# Tuning an antibody Fv against a tRNA-binding domain

The target is the tRNA-binding domain of the phenylalanine--tRNA ligase beta subunit from Mesomycoplasma hyopneumoniae.

Target sequence: LNEISGIKFGQILEIRKNPEADNLWICKVQFADKIREIQTTAKNVIENKQVLAFIPGSKSGNTTFLAKKLRGHISEGMLISAAELGFNKHLLNSELDQGVLVFDPIFDLESNPLK

Starting Fv: VH: EVQLVESGGGLVQPGGSLRLSCAASGFTFSDYFMNWVRQAPGKGLEWVGEILSKSKSYTTHYAESVKGRFTISRDDSKNSLYLQMNSLKTEDTAVYYCARLVKLSMDPNGEYYILGPWGQGTTVTVSS VL: DIVMTQTPLSLSVTPGQPASISCKSSQSLRLSDGKNGLNWVLQKPGQSPQRLIYEASNRYSGVPDRFSGSGSGTDFTLKISRVEAEDVGVYYCMQGLDLPTFGQGTKLEIK

Numbering is sequential along each chain. Antibody residues are marked VH or VL, and unmarked residues belong to the target.

The site is mostly loops. An acidic loop bearing Glu20, Asp22 and Asn23 faces VH, and the third VH binding loop, CDR-H3, also reaches Thr40 and Thr41 at the end of a strand. A basic stretch bearing Lys68, Lys69 and Arg71 faces mainly VL. All structures and outcomes here come from computation, and none is measured in the laboratory.

Each design is built on the best so far, called the working design, and compared with it.

## 1. VH E111S

With VH E111S, predicted affinity decreases sharply. VH Glu111, in CDR-H3, hydrogen-bonds to the backbone of Asp22 and Asn23 and rests against both residues and Leu24. The serine variant cannot be placed reliably on the target, so its contacts are unknown. Serine is probably too short to replace an anchor whose value appears to outweigh repulsion from Asp22. The starting Fv remains the working design.

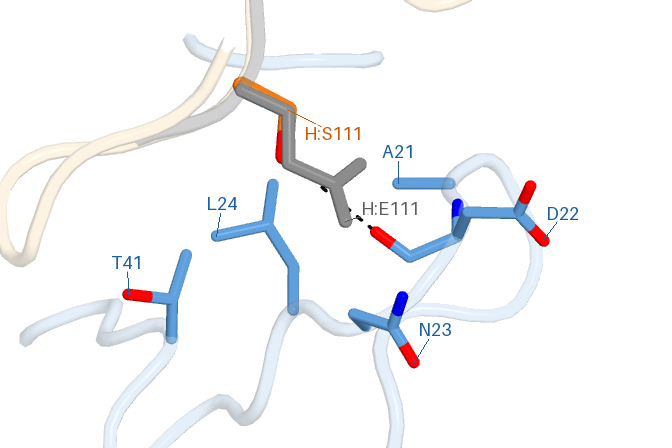
VH E111S beside Asp22, Asn23 and Leu24, with the old side chain in gray, the new one in orange and target residues in blue. These views use one predicted model apiece and draw its polar contacts as dashes; the text counts only contacts that most of the models share.

## 2. VH P108V + VL L99Y

Combining VH P108V + VL L99Y gives a better predicted binder. In CDR-H3, VH Val108 keeps the hydrogen bonds that the proline's backbone makes with Thr40 and Thr41, and adds nonpolar contact with Val100. In CDR-L3, VL Leu99 meets only Gly72, whereas the longer tyrosine also lies against Arg71 and Glu20 and hydrogen-bonds to the latter.

Nearby, VH His61 loses its bond to Glu20, while VH Lys56 gains one to the Ala21 backbone and VH Glu111 gains one to Asn23. Either substitution could supply the benefit, and both enter the working design.

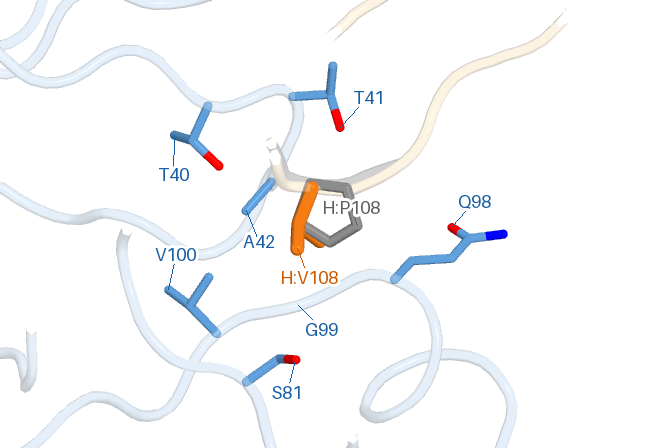
VH P108V with Thr40, Thr41, Gly99 and Val100.

## 3. VH M106E

Predicted affinity increases with VH M106E. The CDR-H3 methionine leans on Asn23 and Thr41. Glutamate keeps the Thr41 contact and hydrogen-bonds to Asn23, while VH Glu111 gives up its recently gained bond to that residue. A polar side chain plausibly suits these polar neighbors better than methionine does, even with the negative charge of Asp22 close by. The substitution is carried forward.

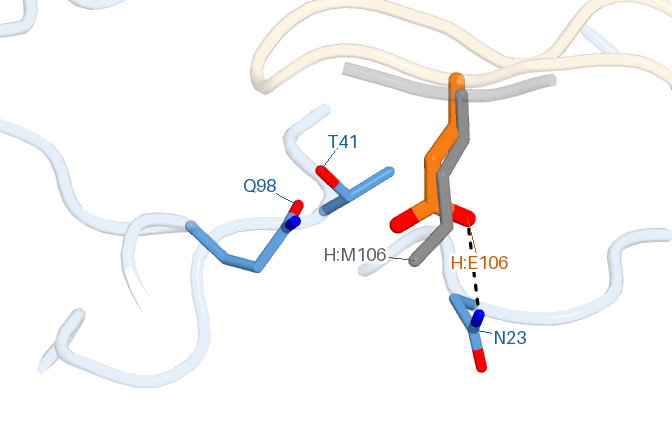
VH M106E with Asn23, Thr41 and Gln98.

## 4. VH Y112I + VL R30L

The design carrying VH Y112I + VL R30L is superior by the score. Neither tyrosine nor isoleucine at VH 112, in CDR-H3, has lasting contact with the target. VL 30, in CDR-L1, bonds to Lys68 through its backbone both before and after, so these contacts do not explain the gain. Removing a positive charge near Lys68 might help, as might a change in loop shape. Both substitutions join the working design.

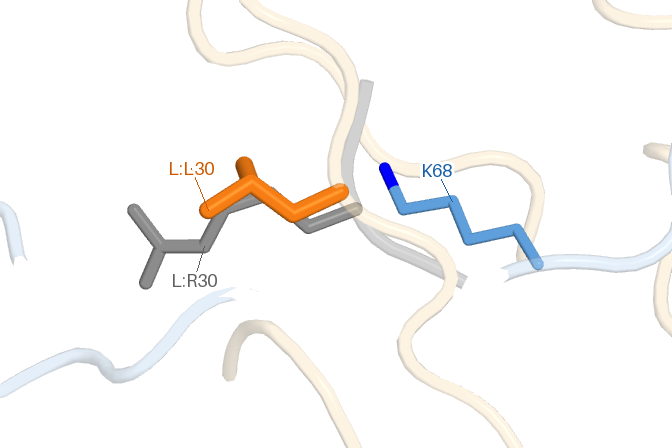
VL R30L beside Lys68.

## 5. VL K35N + VL Y60F

VL K35N + VL Y60F leaves predicted affinity about the same. The positions lie in CDR-L1 and CDR-L2, and neither engages the target consistently with either side chain. Some contacts elsewhere lapse, including a bond from VH Asn109 to the Leu79 backbone, without evident cost. Neither substitution is kept.

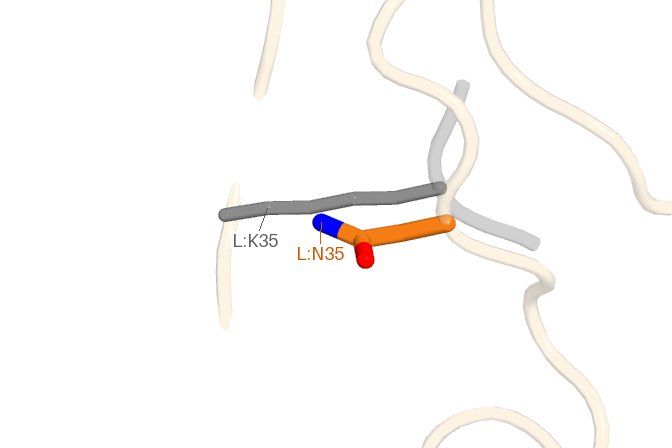
VL K35N, with no target residue near enough to be drawn.

## 6. VL S32H

By the model, VL S32H is about as likely to bind as the working design. VL Ser32, in CDR-L1, touches Met78 and hydrogen-bonds to Glu84 on a target helix. Histidine does the same and also rests against Glu84. That extra contact may be offset as VH Val108 loses touch with Gly99 and Val100 and VH Lys56 loses its bond to the Asp22 backbone. Serine stays.

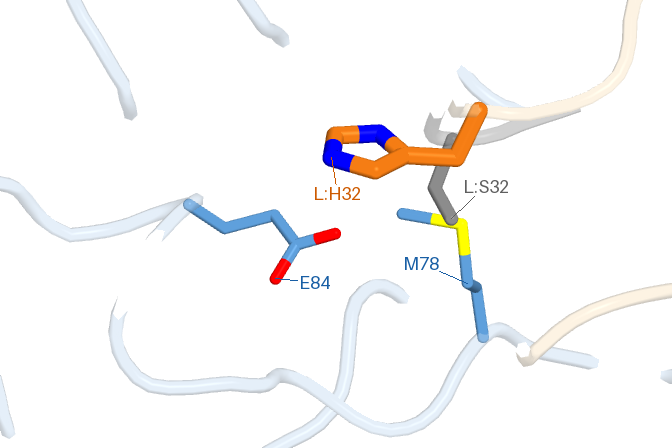
VL S32H with Met78 and Glu84.

## 7. VH E106D + VH V108N

The pair VH E106D + VH V108N makes little difference to the score. The shorter VH Asp106 still touches Thr41 but gives up both the Asn23 hydrogen bond and the close approach to Asp22, effects that may cancel. VH Asn108 loses Gly99 yet keeps Val100 and the bonds to Thr40 and Thr41. Those bonds use the antibody's backbone, which likely explains why a different side chain can preserve them. The working design is unchanged.

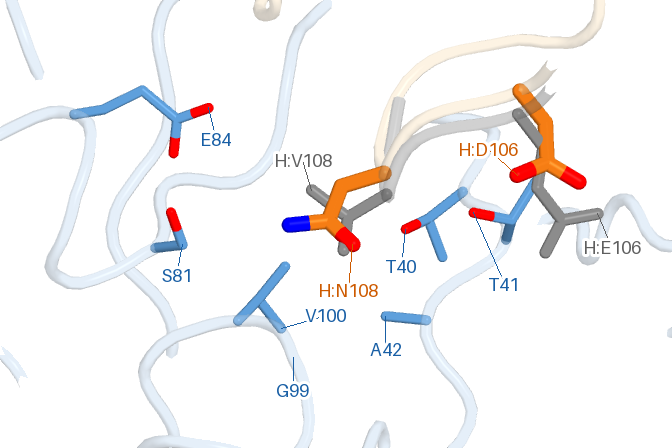
VH E106D + VH V108N with Thr40, Thr41, Gly99 and Val100.

## 8. VH N109I + VL S28D

VH N109I + VL S28D yields a slightly poorer predicted binder. In CDR-H3, isoleucine keeps the Met78 contact of VH Asn109 and adds Lys68, but its hydrocarbon side chain cannot hydrogen-bond to the Leu79 backbone. The adjacent VH Val108 trades Gly99 and Val100 for Met78.

In CDR-L1, VL Asp28 forms a salt bridge with Lys68, which serine only grazes. The disturbance in CDR-H3 may outweigh this new charge pair, though the two effects are not separated. Both substitutions are dropped.

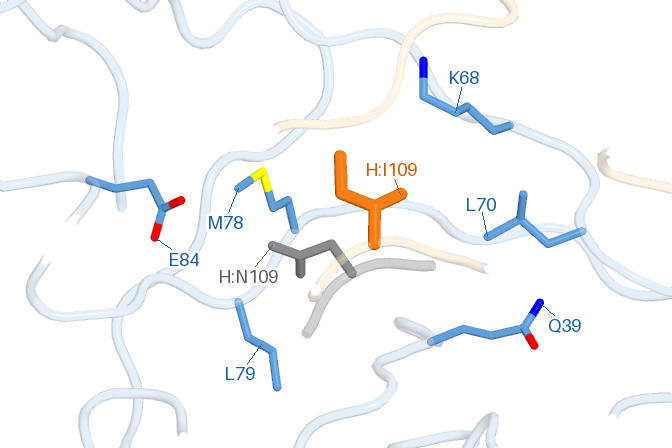
VH N109I with Lys68, Met78 and Leu79.

## 9. VH V108E + VL D98Q

Predicted affinity decreases greatly with VH V108E + VL D98Q. VH Glu108 retains the backbone bonds and adds a hydrogen bond to Ser81, but brings negative charge close to Glu84. In CDR-L3, VL Gln98 preserves the aspartate's bonds to the backbone of Arg71 and Gly72, but a neutral amide cannot keep the salt bridge with Lys69. The new repulsion, the lost attraction or both could be responsible, and neither substitution is retained.

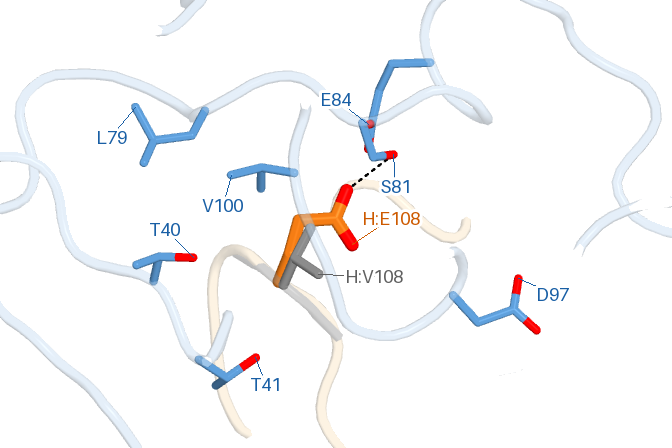
VH V108E with Thr40, Thr41, Ser81 and Glu84.

## 10. VH D107E + VL S32F

With VH D107E + VL S32F, the Fv is a comparable predicted binder. VH 107, in CDR-H3, bonds to Thr41 through its backbone whichever acid is present. VL Phe32 gives up serine's hydrogen bond to Glu84 and spreads over Met78, Ala83 and Glu84, so broader packing may compensate for the polar contact. The working design stays as it is.

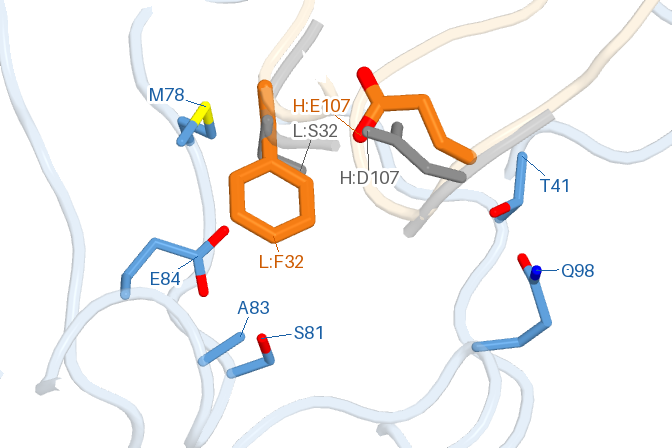
VH D107E + VL S32F with Thr41, Met78, Ala83 and Glu84.

## 11. VH L101Y + VL L97W

VH L101Y + VL L97W is far less likely to bind, by the model. VH 101, in CDR-H3, only brushes Arg71 as either residue. VL Leu97, in CDR-L3, sits against Leu70 and forms a backbone-to-backbone hydrogen bond with Arg71. Tryptophan still meets Leu70 but bonds to the Lys69 backbone instead. VL Leu30 also loses its bond to Lys68, and VL Gln27 its packing against Lys69.

The bulky indole may displace VL along the basic stretch, although a contribution from the tyrosine cannot be excluded. The pair is discarded.

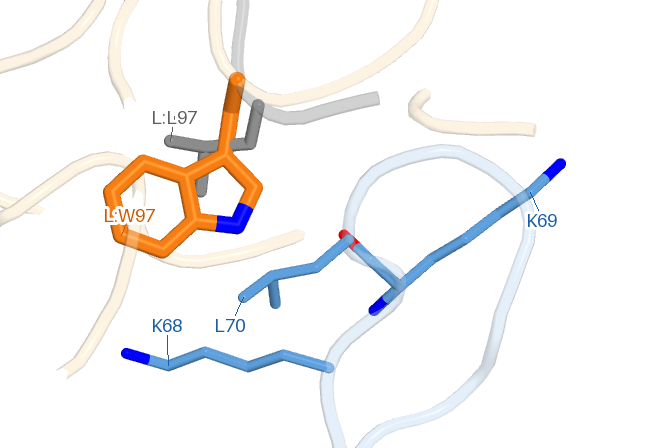
VL L97W with Lys68, Lys69 and Leu70.

## 12. VH L52R

Predicted affinity holds roughly steady with VH L52R. This CDR-H2 position rests against Glu20 as leucine or arginine. The opposite charges might suggest a salt bridge, but none forms, and the new positive charge also lies near Arg71. VH His61 meanwhile loses its contact with Glu20. Leucine remains in the working design.

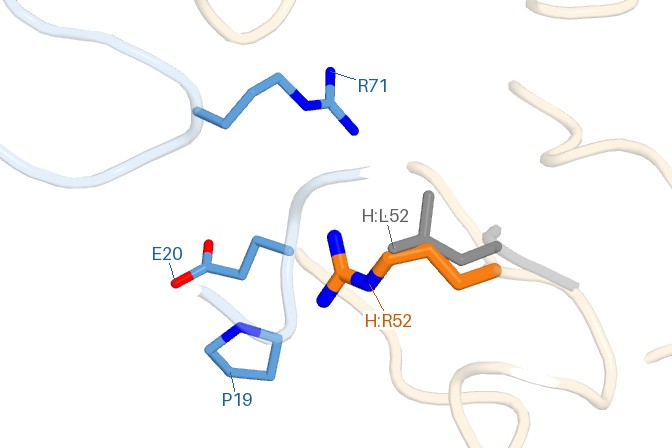
VH L52R with Pro19, Glu20 and Arg71.

## 13. VH V108T + VL K35N

By the score, VH V108T + VL K35N is about level with the working design. Threonine, similar in shape to valine, keeps the backbone bonds to Thr40 and Thr41 and the contact with Val100, though not Gly99. VL 35 again has no persistent target contact. The result fits a tolerance for modest, uncharged side chains at VH 108. Neither substitution is adopted.

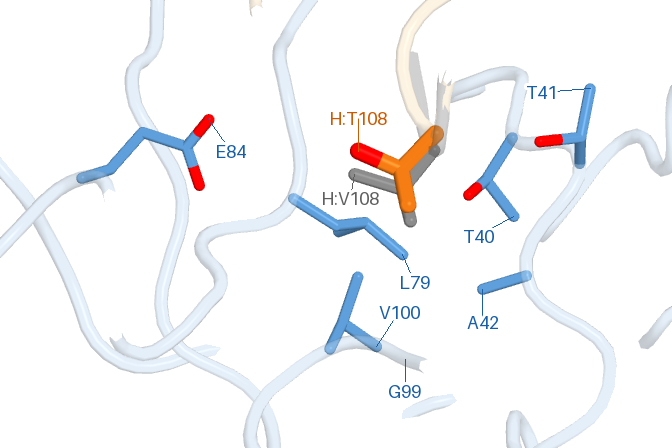
VH V108T with Thr40, Thr41, Gly99 and Val100.

## 14. VL S28W + VL L30Q

VL S28W + VL L30Q brings no clear change in predicted affinity. Within CDR-L1, VL Trp28 reaches Thr63 in place of serine's glancing contact with Lys68, and VL Gln30 keeps the backbone bond to Lys68. Losses elsewhere, including the bond from VH Asn109 to Leu79, may balance the added packing. These substitutions are not carried forward.

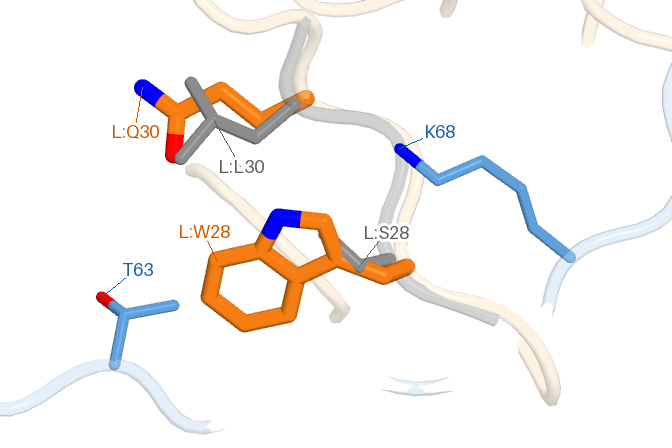
VL S28W + VL L30Q with Thr63 and Lys68.

## What this target wants from a binder

Design 4 is the best overall and a far better predicted binder than the starting Fv. It carries VH M106E + VH P108V + VH Y112I + VL R30L + VL L99Y.

Final Fv: VH: EVQLVESGGGLVQPGGSLRLSCAASGFTFSDYFMNWVRQAPGKGLEWVGEILSKSKSYTTHYAESVKGRFTISRDDSKNSLYLQMNSLKTEDTAVYYCARLVKLSEDVNGEIYILGPWGQGTTVTVSS VL: DIVMTQTPLSLSVTPGQPASISCKSSQSLLLSDGKNGLNWVLQKPGQSPQRLIYEASNRYSGVPDRFSGSGSGTDFTLKISRVEAEDVGVYYCMQGLDYPTFGQGTKLEIK

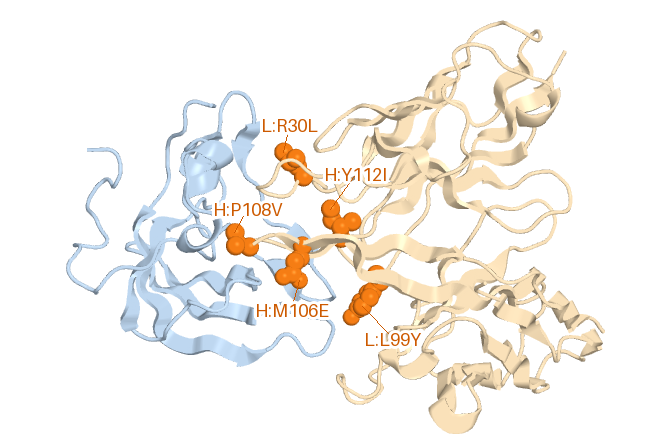
The final complex, with the target in pale blue, the Fv in pale orange and side chains that differ from the start as orange spheres.

At the acidic loop, the predictions favor glutamate at VH 111 to reach the backbone of Asp22 and Asn23, and glutamate over methionine at VH 106. Each preference rests on a single substitution. The modelled interface also holds salt bridges from VH Lys103 to Asp22 and from VH Glu50 to Arg71, whose importance is untested.

Along the basic stretch, the predictions favor leucine at VL 97, aspartate at VL 98 to pair with Lys69, and tyrosine at VL 99 to span Arg71 and Glu20. They also favor a modest, uncharged residue at VH 108 with its backbone bonded to Thr40 and Thr41, and a neutral VL 30 together with isoleucine at VH 112. Asparagine at VH 109 is a weaker preference. All of these come from paired substitutions, so individual credit is uncertain.

The predictions argue against shortening VH 111 to serine, against placing an acid near Glu84 while removing the Lys69 salt bridge, and against bulky aromatics at VL 97 and VH 101 together. Larger side chains at VL 28, VL 32 and VH 52 can be accommodated but bring no predicted advantage in these designs.